Mutating a nanobody against ribosomal protein uL18

Target, large ribosomal subunit protein uL18 from Bartonella henselae: MVSSKDIIQRRARRVRRRIKMVSGNRLRLSIYRSNQNIYAQIIDDLRGCTLVSASTLDGDLKKSLKSGSDKEAAFAVGKLIAERAKKAGVNEVVFDRGAYVYHGRVKALAEAAREGGLNF

Starting nanobody (VHH): QVQLVESGGGLVQAGGSLRLSCAVSGRISSNDFMGWFRQAPGKEREFVATIAWRGGFMLYADSVKGRFTISRDTAKNMVFLQMNSLKIEDTALYYCAVIPEGAVFAVGIVGKVDYWGQGTQVTVSS

Predicted complex (target, then binder):
Amino acid sequence: MVSSKDIIQRRARRVRRRIKMVSGNRLRLSIYRSNQNIYAQIIDDLRGCTLVSASTLDGDLKKSLKSGSDKEAAFAVGKLIAERAKKAGVNEVVFDRGAYVYHGRVKALAEAAREGGLNF
Amino acid sequence: QVQLVESGGGLVQAGGSLRLSCAVSGRISSNDFMGWFRQAPGKEREFVATIAWRGGFMLYADSVKGRFTISRDTAKNMVFLQMNSLKIEDTALYYCAVIPEGAVFAVGIVGKVDYWGQGTQVTVSS
């Protein structure tokens, strides 16, 4: 027969595991726009490192884009970062638009990333 | 003119840590990237990490991902490389660099660097 202490300890362990998973998964989709290019990266804030990145300067995109700074370019970067995230086993992120307004290129990138399978 | 002065190199045991610093004199364009490269004896200079001077977009070589962290302080005109979990193969002369934006993903990035520092030696022993 499982004692009351055993039940309480099992519950506490499950709660600690859930908290650790949520707090330990600080994967952040960060966006940077320059005048001519759009950049995205997924950052692991706990380790302080970038897991995947994509930009309008990537060879995969540079040949197919007319401009690095319009909505079509932002959408292409969003699709690419989602594709690379999937290959790296990253499915869920927190979207970090920084000081940018959720509009135009920022919105296009975010919508493309969601369409590509990133959850945020 | 831009001048780059690296510091923080030295001898460290495998598994240890070092923090490299790069003092920048002169103006860095808002579109420029700062970077770290390294050259091991008998090998070509290779990319390690880069950071956009403004926005903080970062790229790392696969061999250092998860162990090295690039950062910068734009107010002090400084760039840093925190190196953790060092391995013997990390032994090299480490260079700070200014990289124009268009060169960040280019083939032959070393030949497209605008300015190099003199380098600081990192030696990892067993």

The site lay on the target's strands (Tyr32, Tyr39, Gln41, Thr50, Ser53 to Ser55), its loops (Ser34, Gln36, Asn37, Leu57, Asp58) and a helix (Lys62). All structures and outcomes here came from prediction, not experiment. Residues were numbered sequentially, without an antibody scheme. Each step mutated the best nanobody so far, called the template, and was compared with it.

Step 1. F57K, in CDR2, lowered predicted affinity. Neither the starting nanobody nor the variant could be placed reliably on the target, so no contact explained the cost of trading an aromatic ring for a flexible, charged chain.

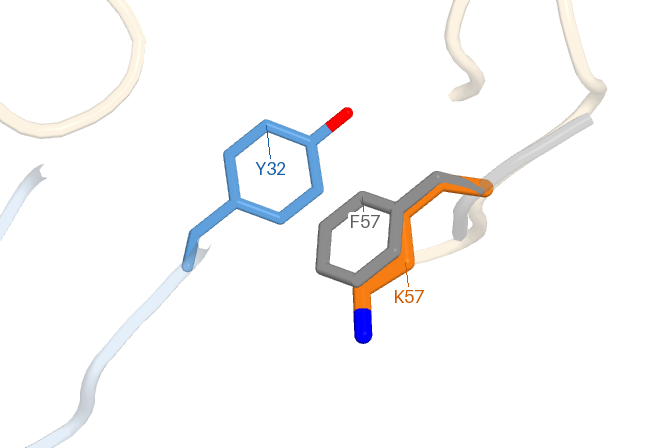
F57K near target Tyr32, with the old binder laid onto the new pose; the old side chain is gray, the new one orange and target residues blue. Dashes in these pictures mark polar contacts in a single prediction; the text goes by what most predictions agree on, which may be fewer bonds.

Step 2. With F57L, predicted affinity was also lower. Leucine kept the position hydrophobic, so that property alone seemed insufficient, although the pose remained uncertain. The starting sequence stayed the template.

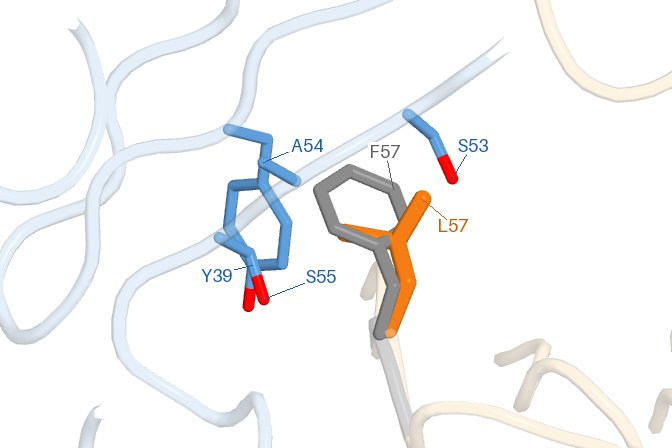
F57L with target Tyr39 and Ser53 to Ser55, the old binder laid onto the new pose.

Step 3. F105M, in CDR3, raised predicted affinity and was carried forward. The nanobody now had a credible pose, with its Met105 against target Leu57. Flexible methionine may have fitted that aliphatic side chain more easily than a rigid ring did.

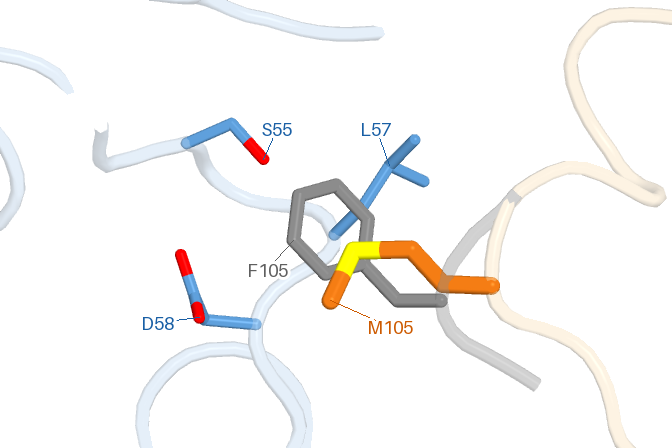
F105M with target Ser55, Leu57 and Asp58.

Step 4. F33W, in CDR1, gave lower predicted affinity and was dropped. The binder's Phe33 had rested on target Tyr39, whereas tryptophan left the pose uncertain. The larger ring may not have fitted.

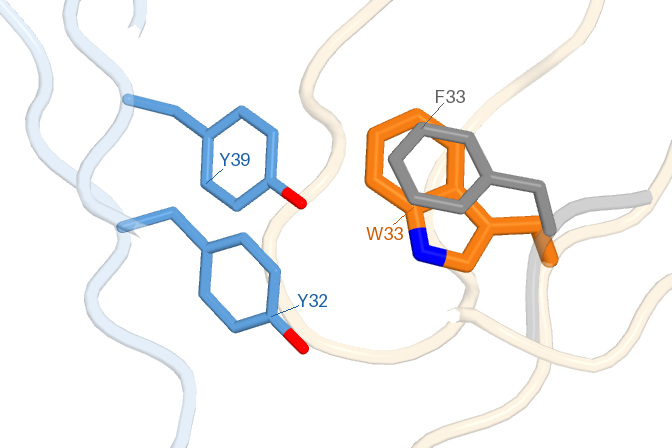
F33W with target Tyr32 and Tyr39.

Step 5. For S30T+G55P, in CDR1 and CDR2, predicted affinity was lower. Binder Thr30 only grazed target Tyr32, as serine had, while binder Pro55 lay against that ring more fully than glycine. The added contact did not explain the loss, and neither mutation could be blamed separately. Both were dropped.

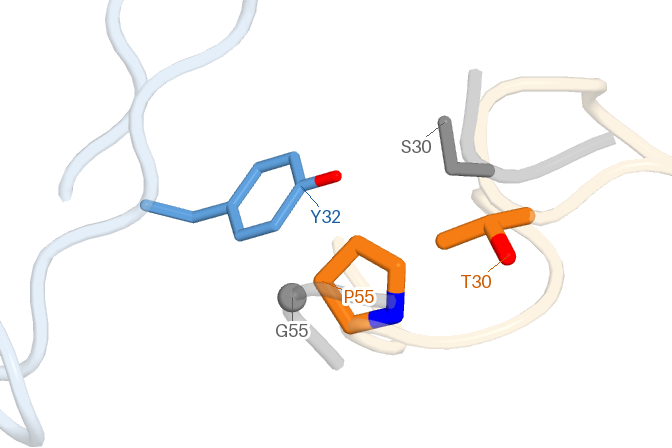
S30T+G55P with target Tyr32.

Step 6. N31D+G55V, in the same two loops, left predicted affinity about unchanged. Binder Val55 packed against target Tyr32. Binder Asp31 kept asparagine's faint contacts with target Ser34 and Asn35 but lost the one with Tyr32. The template stayed as it was.

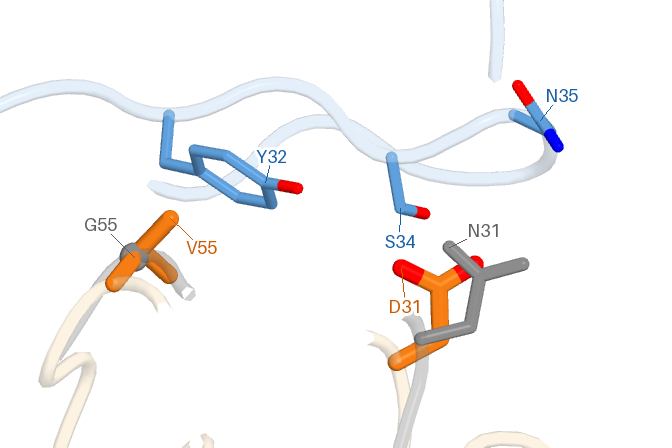
N31D+G55V with target Tyr32, Ser34 and Asn35.

Step 7. F57Y made no appreciable difference to predicted affinity and was not adopted. The binder's Phe57 had covered target Tyr39, Ala40, Gln41 and Ser53. Tyrosine extended this to Ala54 and Ser55 and hydrogen-bonded to Ser53. Burying a hydroxyl costs bonds to water, which may have offset the gain.

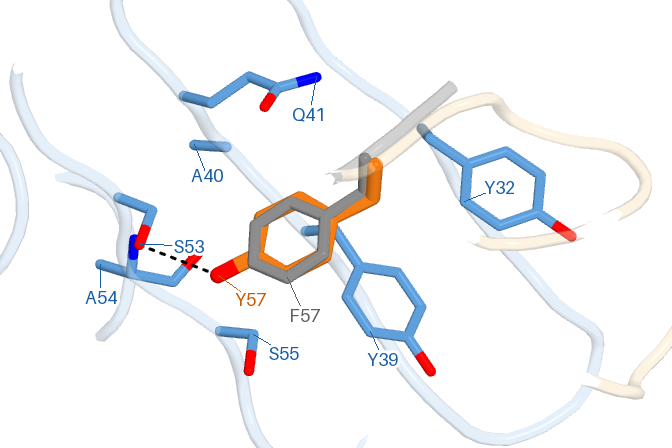
F57Y with target Tyr39 to Gln41 and Ser53 to Ser55.

Step 8. E101T, in CDR3, made predicted affinity much lower and was rejected. Binder Glu101 had hydrogen-bonded to target Ser34, Asn37 and Tyr39 while packing against the last two. With threonine, no dependable pose remained. A short, neutral side chain probably could not replace a long carboxylate reaching three donors.

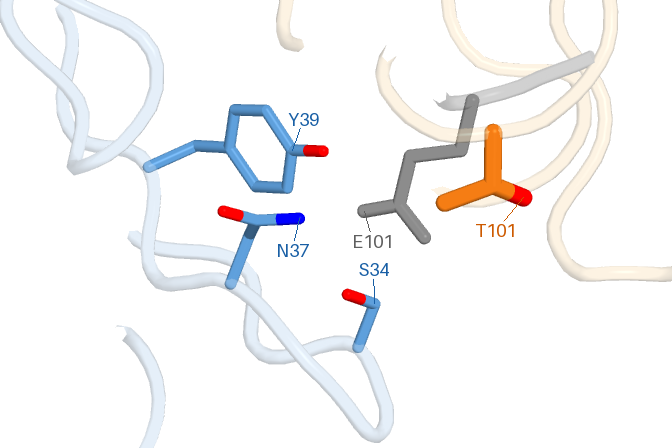
E101T with target Ser34, Asn37 and Tyr39, the variant laid onto the earlier design's pose.

Step 9. Predicted affinity was far lower with M58L, in CDR2, and methionine was retained. Binder Met58 had hydrogen-bonded to target Gln41 through its backbone, and the variant could not be placed reliably. Leucine has the same backbone groups, so this contact did not explain the loss.

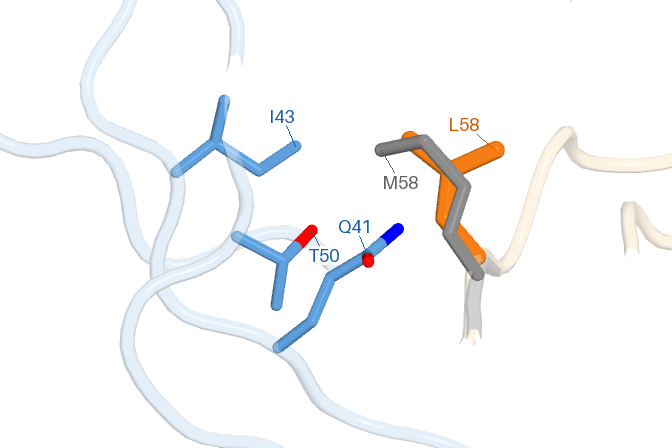
M58L with target Gln41, Ile43 and Thr50.

Step 10. F33Y lowered predicted affinity sharply and was discarded. The binder's Phe33 had packed against target Tyr39, and adding a single hydroxyl left the pose in doubt. Together with the tryptophan result, this suggested a snug space with little room for extra bulk or polarity.

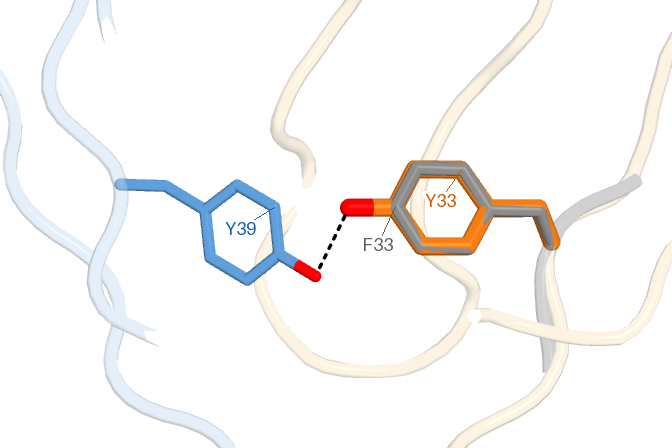
F33Y with target Tyr39.

Step 11. N31D alone gave higher predicted affinity and entered the template. Like asparagine, binder Asp31 only brushed target Tyr32, Ser34 and Asn35, so the contacts did not account for the gain. A negative charge might have suited this arginine- and lysine-rich target.

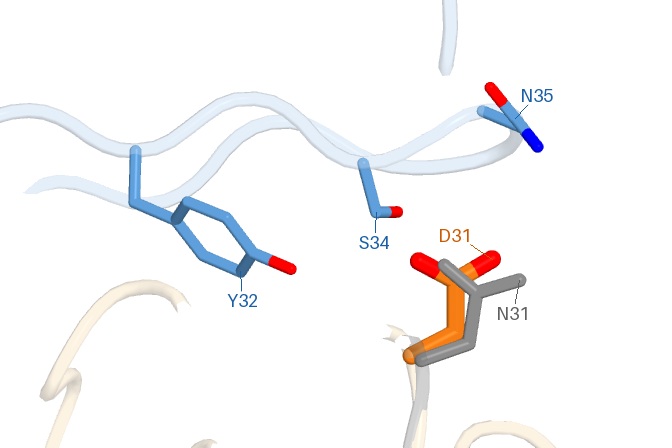
N31D with target Tyr32, Ser34 and Asn35, the old binder laid onto the new pose.

Step 12. After G55K, predicted affinity was much lower, so glycine stayed. Binder Gly55 had sat at the edge of target Tyr32, and lysine left no trustworthy pose. Its length, or its positive charge near a basic protein, may have been responsible.

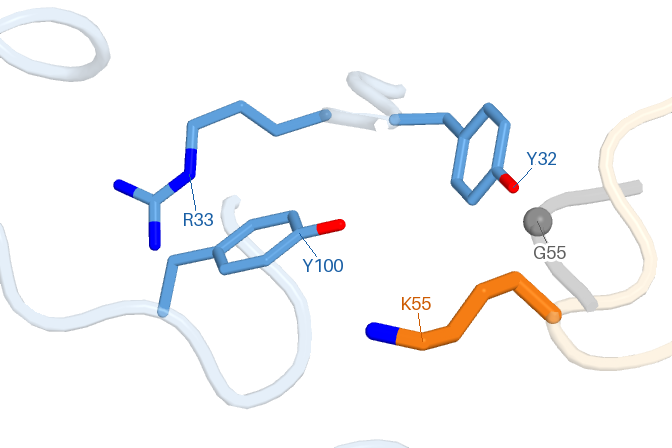
G55K with target Tyr32, Arg33 and Tyr100.

Step 13. G55W also gave far lower predicted affinity and was dropped. Where glycine had grazed target Tyr32, tryptophan packed against both Tyr32 and Tyr39. However, the binder's Arg54, Glu101 and Met105 lost their packing against target Tyr32, Asn37 and Asp58, respectively. The bulky ring seemed to make its contacts at the expense of others.

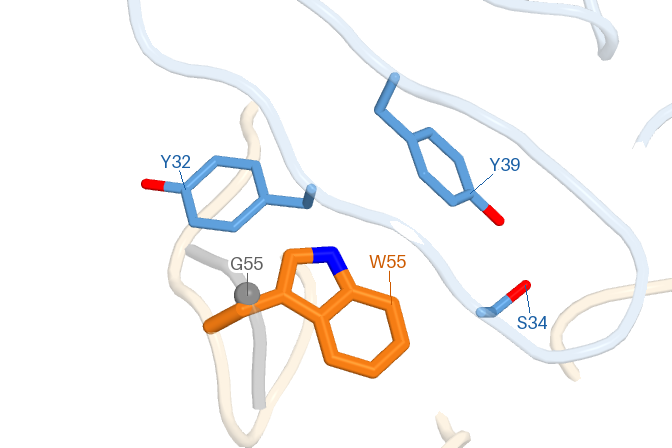
G55W with target Tyr32, Ser34 and Tyr39.

Step 14. With A52L+F57Y, both in CDR2, predicted affinity was higher, and the pair was kept. Binder Leu52 reached target Tyr32 and Tyr39, where alanine had reached only Tyr32. Binder Tyr57 gave up phenylalanine's contacts with target Ala40 and Gln41, but packed against and hydrogen-bonded to Ser55.

Elsewhere, binder Asp31 gained a hydrogen bond to target Tyr32 and contact with Ser34, and binder Phe33 met target Leu57. The backbones of binder Gly56 and Met58 lost their bonds to target Gln41, and binder Met105 left target Asp58. Leucine plausibly filled space by the two target tyrosines, but without a test of A52L alone, the gain belonged to the pair.

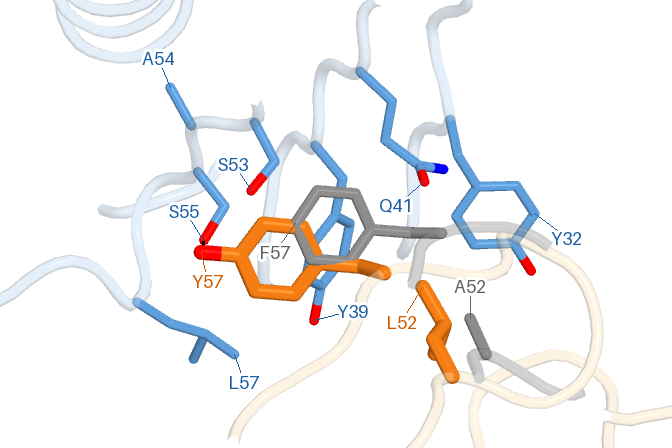
A52L+F57Y with target Tyr32, Tyr39, Gln41, Ser53 to Ser55 and Leu57.

Step 15. Y57N brought much lower predicted affinity, and tyrosine stayed. Asparagine still touched target Tyr39 and hydrogen-bonded to the Ala40 backbone, but lost the ring's packing along Ser53 to Ser55 and its bond to Ser55. Binder Met105 also left target Leu57. One new polar contact apparently could not replace a broad aromatic surface.

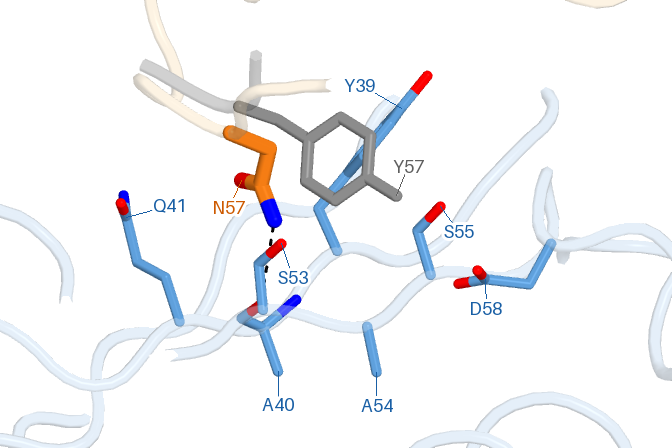
Y57N with target Tyr39 to Gln41, Ser53 to Ser55 and Asp58.

Step 16. G55V raised predicted affinity and joined the template. Binder Val55 kept glycine's backbone hydrogen bond to target Gln41 and added packing against Tyr32, although binder Asp31 lost contact with target Ser34. A compact hydrophobic group seemed to suit that ring. Valine had brought no gain alongside N31D in step 6, so its benefit may have depended on Leu52 and Tyr57 in the binder.

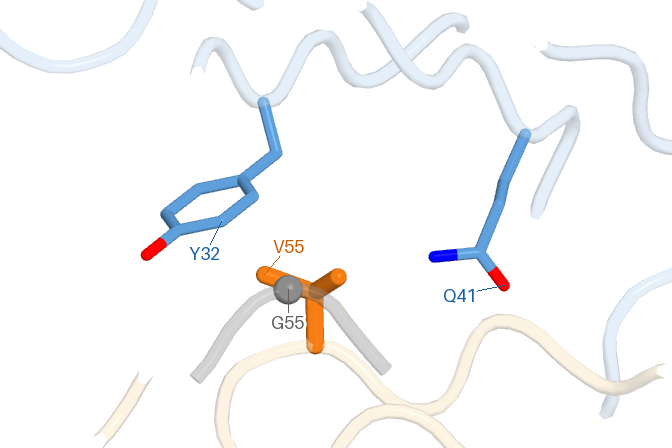
G55V with target Tyr32 and Gln41.

Step 17. For Y57W, predicted affinity was far lower, and the template was retained. Binder Tyr57 had packed against target Tyr39, Gln41 and Ser53 to Ser55, with hydrogen bonds to Ser55 and Asp58. Tryptophan touched only target Tyr39, Ser55 and Leu57 and made neither bond. It was probably the wrong shape to lie along the strands.

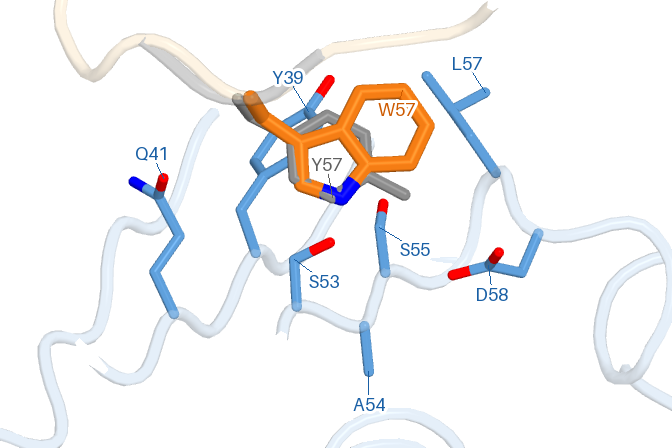
Y57W with target Tyr39, Gln41, Ser53 to Ser55, Leu57 and Asp58.

The best design carried N31D+A52L+G55V+F57Y+F105M, with a confidently modelled interface and far higher predicted affinity than the start.

Final nanobody: QVQLVESGGGLVQAGGSLRLSCAVSGRISSDDFMGWFRQAPGKEREFVATILWRVGYMLYADSVKGRFTISRDTAKNMVFLQMNSLKIEDTALYYCAVIPEGAVMAVGIVGKVDYWGQGTQVTVSS

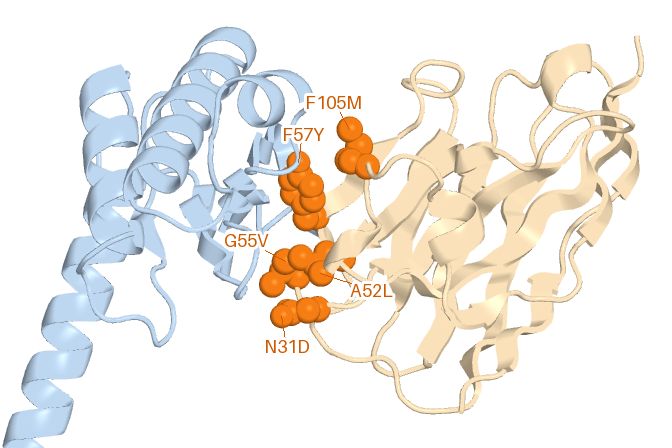
The final complex, with the target pale blue, the binder pale orange and side chains that differ from the start as orange spheres.

Overall, the predictions favored closely fitted hydrophobic side chains around target Tyr32, Tyr39 and Leu57. The binder's Leu52, Arg54 and Val55 covered Tyr32, and its Phe33 and Leu52 covered Tyr39. Its Phe33, Leu59 and Val104 met target Leu57. Methionine was preferred to phenylalanine at binder position 105, although it was not among the final contacts. Position 57 called for a six-membered aromatic ring along the strands, with tyrosine also bonding to target Ser55 and Asp58.

Two binder carboxylates were favored at polar groups: Glu101, bonded to target Ser34, Asn37 and Tyr39, and Asp31, bonded to Tyr32. The predictions argued against shortening binder Glu101 to threonine, enlarging Phe33, replacing Met58 with leucine, placing lysine or tryptophan at 55 or 57, and using leucine or asparagine at 57. Extra contacts alone did not ensure higher predicted affinity, especially when they displaced existing ones.